# Side-chain replacements in a nanobody against a Caulobacter DUF2147 protein

Target, a DUF2147 domain-containing protein from Caulobacter: METPMLALLLAVSLQAAAPLAGDWVVDLSAKPDQPYFKGMSLRLEADGRVTGSFYDSEIQAGRWKTSKGRTCASFRTTDGQGPYHTSVCQVAEGLEGQTWAEHRNFVFIWRAKPATEADRKAKWW

Starting nanobody, numbered sequentially like the target: QVQLQESGGGLVQPGGSLRLSCTASESISDLDRMGWYRQISGKERELVARIYRIGDLTDYSDSVKGRFTITRDNTKNTVYLQMNSLKRGDTAVYYCNAVLRRRFKIYNIWGQGTQVTVSS

Structure prediction before any mutation:
Amino acid sequence: METPMLALLLAVSLQAAAPLAGDWVVDLSAKPDQPYFKGMSLRLEADGRVTGSFYDSEIQAGRWKTSKGRTCASFRTTDGQGPYHTSVCQVAEGLEGQTWAEHRNFVFIWRAKPATEADRKAKWW
Amino acid sequence: QVQLQESGGGLVQPGGSLRLSCTASESISDLDRMGWYRQISGKERELVARIYRIGDLTDYSDSVKGRFTITRDNTKNTVYLQMNSLKRGDTAVYYCNAVLRRRFKIYNIWGQGTQVTVSS
Repeated sequence: METPMLALLLAVSLQAAAPLAGDWVVDLSAKPDQPYFKGMSLRLEADGRVTGSFYDSEIQAGRWKTSKGRTCASFRTTDGQGPYHTSVCQVAEGLEGQTWAEHRNFVFIWRAKPATEADRKAKWW
Repeated sequence: QVQLQESGGGLVQPGGSLRLSCTASESISDLDRMGWYRQISGKERELVARIYRIGDLTDYSDSVKGRFTITRDNTKNTVYLQMNSLKRGDTAVYYCNAVLRRRFKIYNIWGQGTQVTVSS
């Protein structure tokens, strides 16, 4: 009994990449006339780990999960003075996240869009 | 390499005011944070005030809170420290600091320092 070639190809095509994975432009602008962007690269591992970078810092202790129809990740980065803790979820037009820095008594909320080739060549990437 | 040039120090009476300026050789909108530290004679350098690029969030030591104000002017590549209600205990060398984060590295950049003396 031959395994149908079409069935095997369809099974492979149903395993799309994880929705958070890839290169992202994070919009940290406080006002529209004061743009401030930073790069984020996310790799999602099958065992639930997240690796990559955000704001020129290597991601540490990153985890991701899909639960209740939402795919989100949490991870830690640093500014050299203290830790930053990020929670990010996939939304309709990209990503929505927030980052908490307890040592700064501060939280900032941001959105991200997929990076283009031009974005990856930018000085701020 | 980013360089910092400080000005505005000097001699002032208790209760007086001074404004320190720190001008960067490159755009300050690319710096993660800028601030002022001081070294009181015989003590370690300590934070006075700092301003972060994200959210223009400011941070002050308790000893200057309510008396000093840090501001940033991106068009002049300058950070200011307005020092009001000065006390003799504010006498110190004041240093401008900037932090650049680039290519997974953190660079601390320091000015040469400017003397502030509060004395009658």

All structures and binding effects here are computed estimates, and none was measured.

## Phe for Tyr52, Ala for Ile54, Leu for Gly55

With phenylalanine in place of Tyr52, alanine in place of Ile54 and leucine in place of Gly55, all in CDR2, predicted affinity stood above the starting design's. Phe52 still lay against target Arg104, while Ala54 kept only Leu28 and Tyr36 of its target partners. Leu55 packed on target Leu28 and Phe108 and hydrogen-bonded to Leu28, backbone to backbone. Shifting bulk along the loop may have suited this hydrophobic patch. This variant became the template.

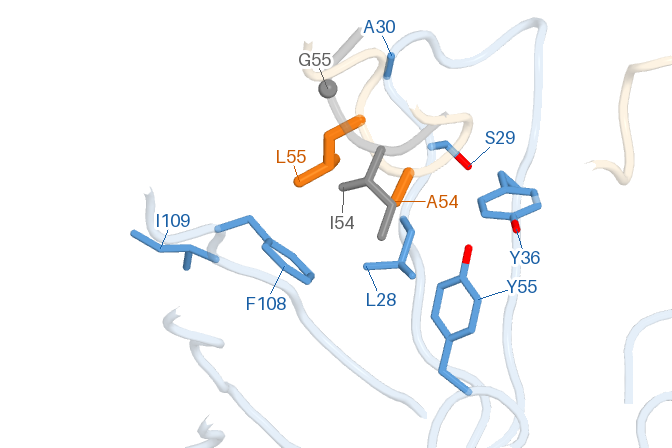
Ala54 and Leu55 near target Leu28, Tyr36 and Phe108, with old side chains gray, new ones orange and target residues blue. These views use one predicted model apiece and draw its polar contacts as dashes; a bond that most other predictions lack is treated as absent in the text.

## Asp for Ser29, Glu for Leu31, Leu for Arg101

Carrying aspartate in place of Ser29, glutamate in place of Leu31 and leucine in place of Arg101, the binder was predicted to bind far more weakly than the template. No reliable pose emerged. The CDR1 replacements added charge near target Tyr36, and leucine in CDR3 could not reproduce arginine's hydrogen bonds to the backbone of target Tyr55 and Thr78. Either could have contributed.

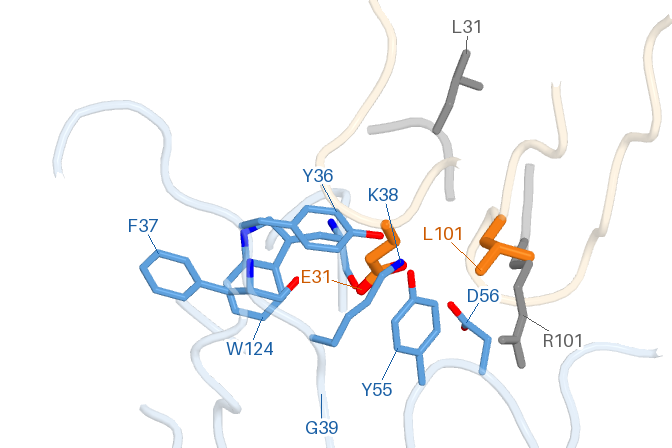
Leu101 and Glu31 overlaid on the template's pose, near target Tyr36, Tyr55 and Asp56.

## Ile for Leu31, Gly for Phe104

Against the template, isoleucine in place of Leu31 with glycine in place of Phe104 was predicted to be worse. Position 31 had little contact before or after. In CDR3, however, Phe104 had covered target Ser53, Asp56, Ser57 and Glu58, whereas glycine only grazed Asp56. Losing that broad surface was the likelier cause.

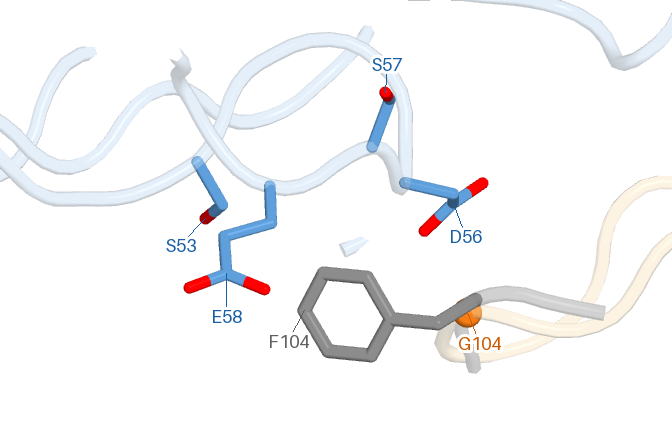
Gly104 beside target Ser53, Asp56, Ser57 and Glu58.

## Lys for Arg33, Ile for Leu55

The prediction for lysine in place of Arg33 with isoleucine in place of Leu55 was, in short, far worse. The complex could not be modelled confidently. Lysine's different geometry may have disturbed CDR1's salt bridge to target Asp79, and isoleucine's branch near the backbone may have fitted poorly against target Leu28.

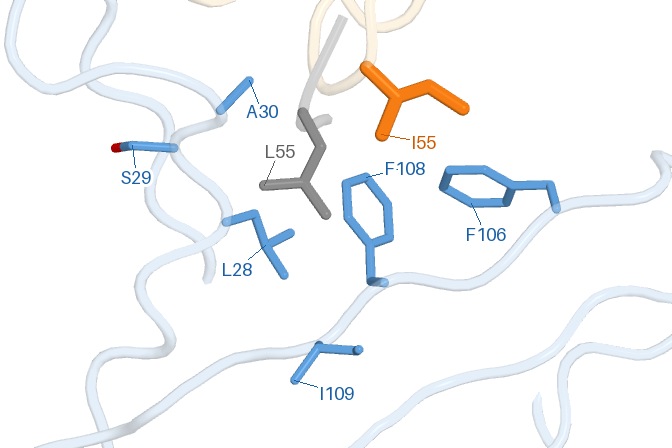
Ile55 near target Leu28, Phe106 and Phe108.

## Thr for Leu55, Met for Phe104

In the computations, threonine in place of Leu55 with methionine in place of Phe104 greatly weakened binding. The pose was uncertain. Threonine offered less hydrophobic surface to target Leu28 and Phe108, and methionine lacked the flat ring that had covered target Asp56 and Ser57.

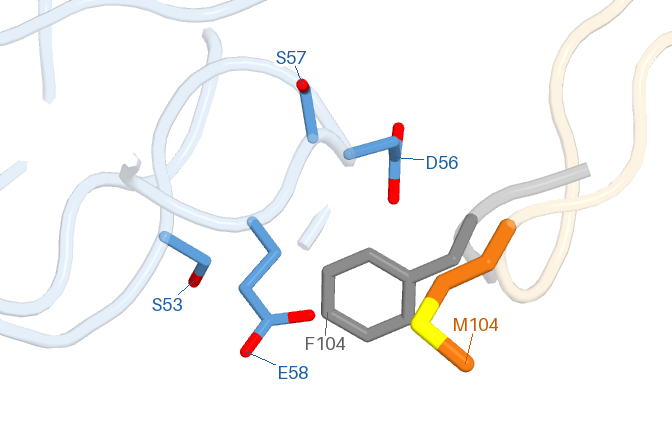
Met104 superimposed on the template's pose, by target Ser53, Asp56, Ser57 and Glu58.

## Val for Ala54, Arg for Asp56, Tyr for Phe104

After valine in place of Ala54, arginine in place of Asp56 and tyrosine in place of Phe104, predicted affinity fell far below the template's. These added bulk by target Leu28, reversed a charge by target Ala30 and gave the CDR3 ring a hydroxyl. Without a dependable pose, the cause remained unclear.

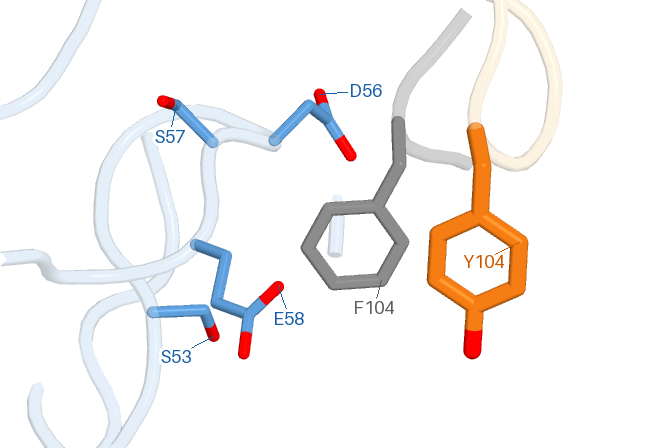
Tyr104 overlaid on the template's pose, by target Ser53, Asp56, Ser57 and Glu58.

## Phe for Arg53, Gly for Asp56

With phenylalanine in place of Arg53 and glycine in place of Asp56, the modelled interaction was stronger than the template's. Phe53 gave up a hydrogen bond to target Pro35 but still packed on target Tyr36, plausibly a good partner for an aromatic ring. Gly56 largely released target Ala30. CDR1 also engaged, with Asp30 meeting target Lys123 and Leu31's backbone hydrogen-bonding to target Tyr36. This became the template.

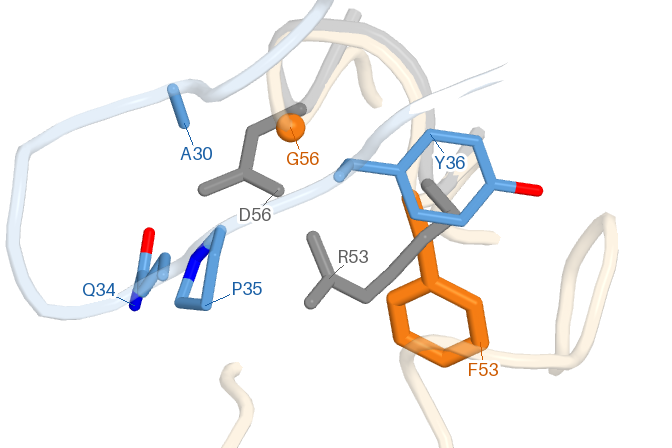
Phe53 and Gly56 near target Ala30, Pro35 and Tyr36.

## Lys for Leu57, Arg101 and Tyr107

Lysine in place of each of Leu57, Arg101 and Tyr107 compared very poorly with the template in predicted binding. No trustworthy pose resulted. Leu57 in CDR2 had rested on target Phe106 and Phe108, where a charge would probably be costly. Arg101's contacts were also at stake, whereas Tyr107 had no consistent partner.

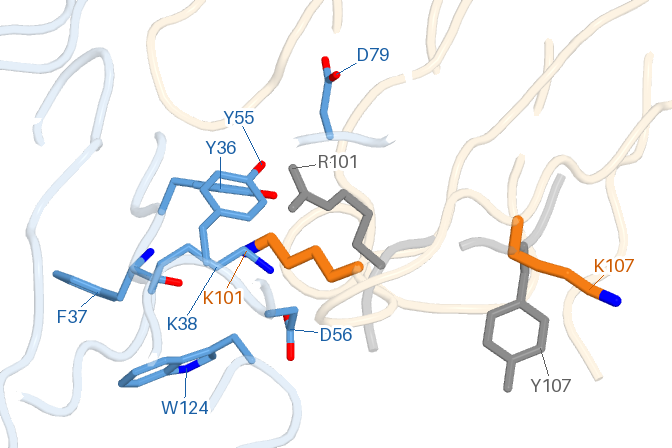
Lys101 and Lys107 placed on the template's pose, near target Tyr36, Tyr55 and Asp79.

## Trp for Ile28, Tyr for Arg101

Tryptophan in place of Ile28 with tyrosine in place of Arg101 drew a simple predicted verdict: much worse. The binder's placement was unresolved. Ile28 in CDR1 had only brushed target Tyr36, while flexible Arg101 had lain along target Tyr55 and Asp79. Rigid rings may have been hard to accommodate at either site.

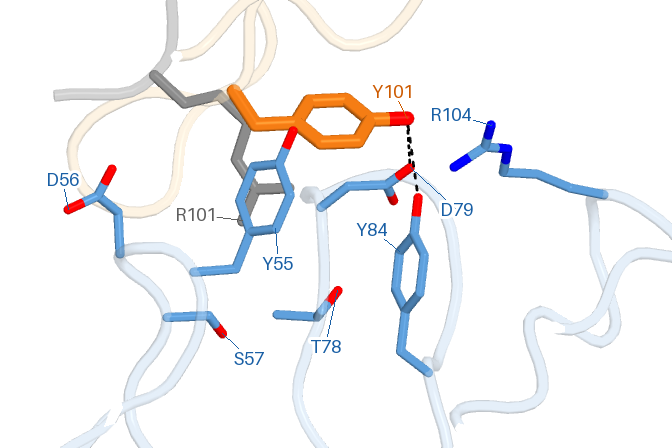
Tyr101 near target Tyr55, Thr78 and Asp79.

## Asp for Phe53, Ala for Leu55

Aspartate in place of Phe53 with alanine in place of Leu55 was predicted to weaken binding severely. No convincing complex formed in the model. Both replacements removed hydrophobic surface, probably undermining CDR2's hold on target Tyr36, Leu28 and Phe108.

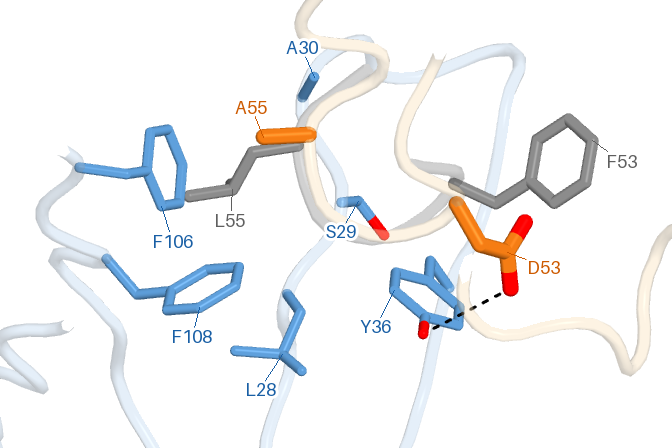
Ala55 and Asp53 near target Leu28, Tyr36 and Phe108.

## Leu for Asp30, Met for Arg101

With leucine in place of Asp30 and methionine in place of Arg101, expected affinity rose above the template's. Leu30 kept target Lys123 and also reached Trp124, a suitable partner for a nonpolar side chain. Met101 lost arginine's hydrogen bonds but still packed on target Tyr55 and Asp79, suggesting that a long, flexible chain could serve without a charge. Binder Arg33 regained its salt bridge to target Asp79, and Phe104 gained a backbone hydrogen bond with target Asp56. This became the template.

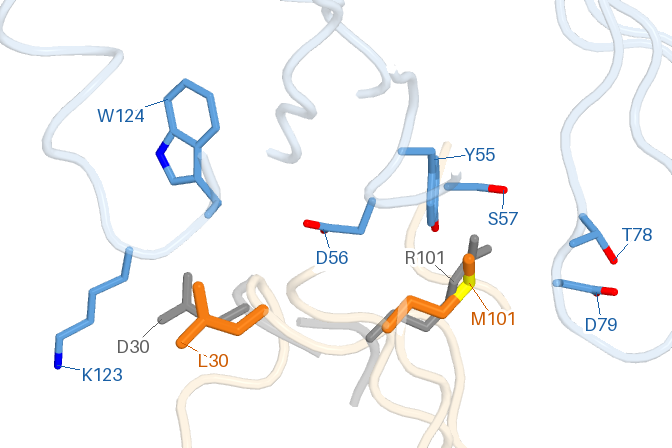
Met101 and Leu30 near target Tyr55, Asp79, Lys123 and Trp124.

## Gln for Asp32, Phe for Leu55

Carrying glutamine in place of Asp32 and phenylalanine in place of Leu55, the binder roughly matched the template in predicted strength. Gln32 in CDR1 still packed on target Tyr55 but moved its hydrogen bond to target Tyr84. Phe55 retained the backbone bond and packing at target Leu28 and Phe108, though not Phe106. Binder Arg33's salt bridge disappeared. Gains and losses may have balanced, and the template stayed.

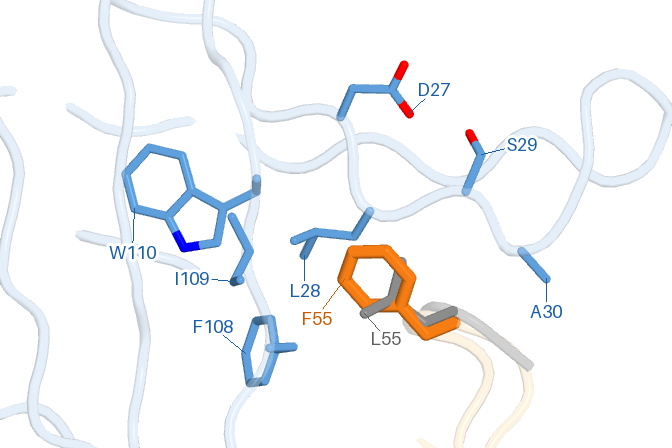
Phe55 near target Leu28, Ala30 and Phe108.

## Leu for Phe52, Asn for Arg103

Set beside the template, leucine in place of Phe52 with asparagine in place of Arg103 gave weaker predicted binding. Leu52 left target Arg104 for Phe106, and binder Arg33 now sat near that like-charged arginine. Asn103 preserved CDR3's backbone hydrogen bond to target Asp56, so losing the ring against target Arg104 seemed the likelier cost.

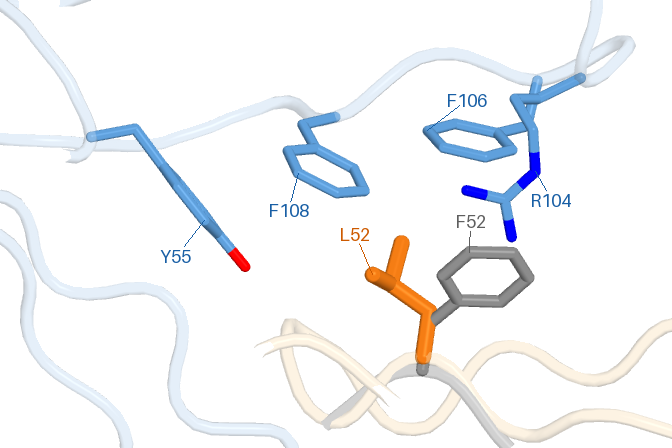
Leu52 near target Arg104, Phe106 and Phe108.

## Lys for Arg33, Ile for Leu55, Arg for Phe104

For lysine in place of Arg33, isoleucine in place of Leu55 and arginine in place of Phe104, the prediction in a word was worse. Lys33 lost the salt bridge to target Asp79 and the hydrogen bond to Gln81. Ile55 held target Leu28 but lost Phe106 and Phe108. The binder's new Arg104 kept its backbone bond but packed only on target Glu58. Each loss could have mattered.

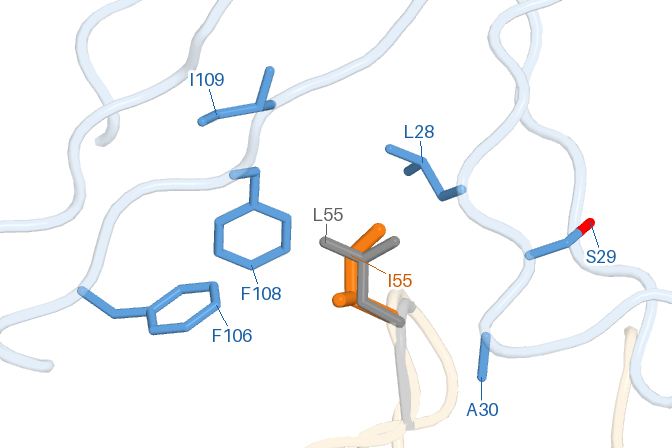
Ile55 beside target Leu28, Phe106 and Phe108.

## Tyr for Asp32, Tyr for Phe53, Asn for Phe104

Tyrosine in place of both Asp32 and Phe53, with asparagine in place of Phe104, was computed to weaken binding greatly. The pose was unreliable. Possible causes included crowding at target Tyr55, an added hydroxyl by target Tyr36 and the missing CDR3 ring.

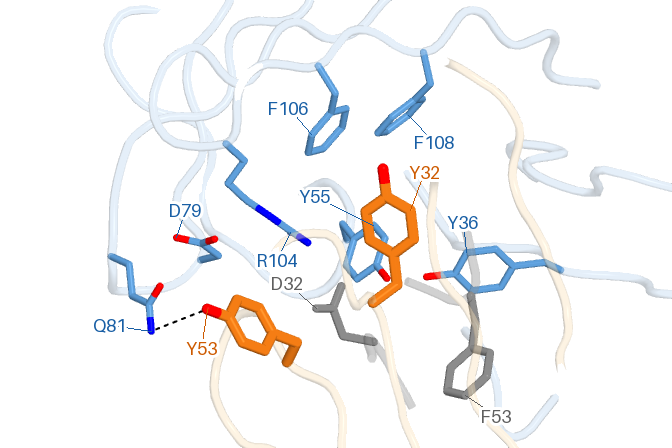
Tyr32 and Tyr53 near target Tyr36, Tyr55 and Asp79.

## Ser for Ala54, Tyr for Arg103

After serine in place of Ala54 and tyrosine in place of Arg103, predicted affinity stood far below the template's. No pose was well supported. Serine brought a polar group toward target Leu28, Tyr36 and Phe108, which may have been unfavorable. Arg103 had bonded to target Asp56 through its backbone, so its contacts did not explain the drop.

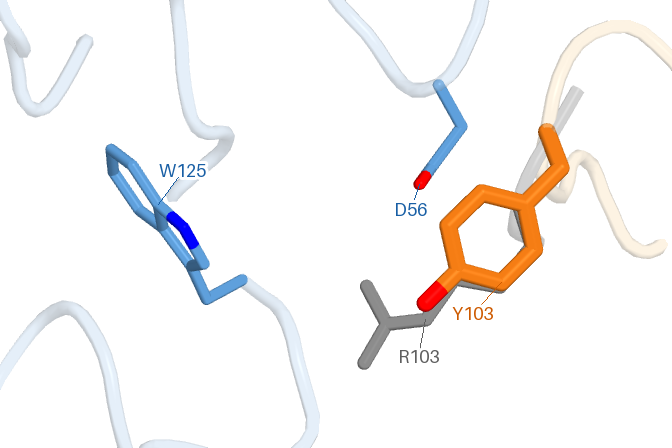
Tyr103 overlaid on the template's pose, near target Asp56 and Trp125.

## Glu for Asp32, Tyr for Arg103

With glutamate in place of Asp32 and tyrosine in place of Arg103, the predicted interaction was far weaker than the template's. Again the pose was uncertain. Glutamate may have disturbed the hydrogen bond to target Tyr55. Tyr103 had now appeared in two sharply weakened variants, making it suspect, although it was never tried alone.

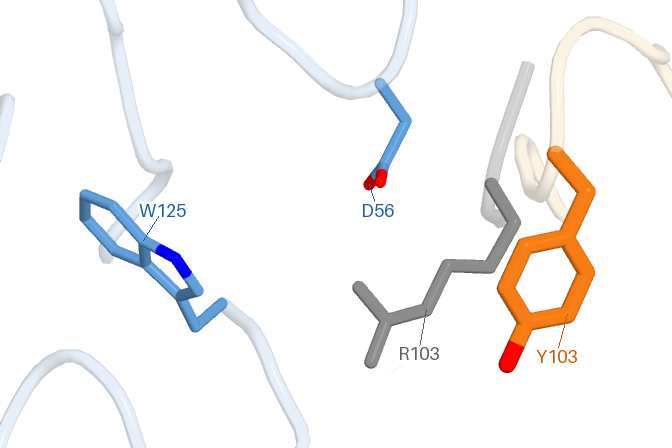
Tyr103 superimposed on the template's pose, beside target Asp56 and Trp125.

## What the predictions favor

The best design, predicted to bind far better than the start, carried Leu30, Phe52, Phe53, Ala54, Leu55, Gly56 and Met101 in a confidently modelled interface.

Final sequence: QVQLQESGGGLVQPGGSLRLSCTASESISLLDRMGWYRQISGKERELVARIFFALGLTDYSDSVKGRFTITRDNTKNTVYLQMNSLKRGDTAVYYCNAVLMRRFKIYNIWGQGTQVTVSS

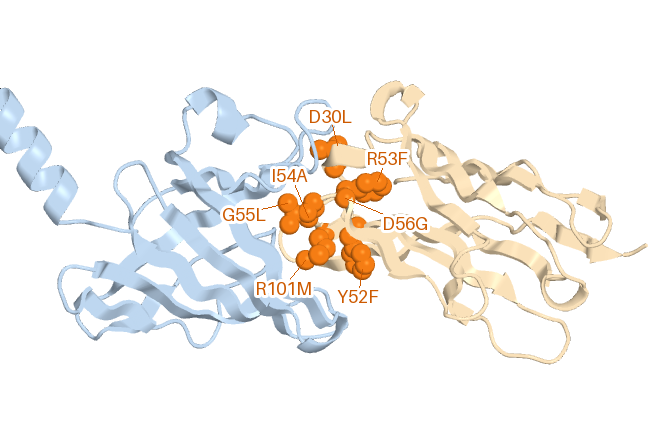
The final complex, with the target pale blue, the binder pale orange and changed side chains as orange spheres.

Because replacements always came in groups, individual preferences remained inferences. In CDR2, the predictions favored phenylalanines at 52 and 53 against target Arg104 and Tyr36. Ala54, Leu55 and Leu57 covered the hydrophobic patch of target Leu28, Phe106 and Phe108, and phenylalanine was tolerated at 55.

In CDR1, they favored Leu30 against target Trp124, aspartate or glutamine at 32 by target Tyr55, and Arg33 reaching target Asp79 and Gln81. In CDR3, they favored flexible Met101 along target Tyr55 and Asp79, with Arg103 and Phe104 bonding through their backbones to target Asp56.

They argued against polar or charged side chains on the hydrophobic patch, small or beta-branched residues at binder position 55, lysine at 33 and tyrosine at 103. Every variant that gave up the binder's Phe104 was predicted to bind more weakly.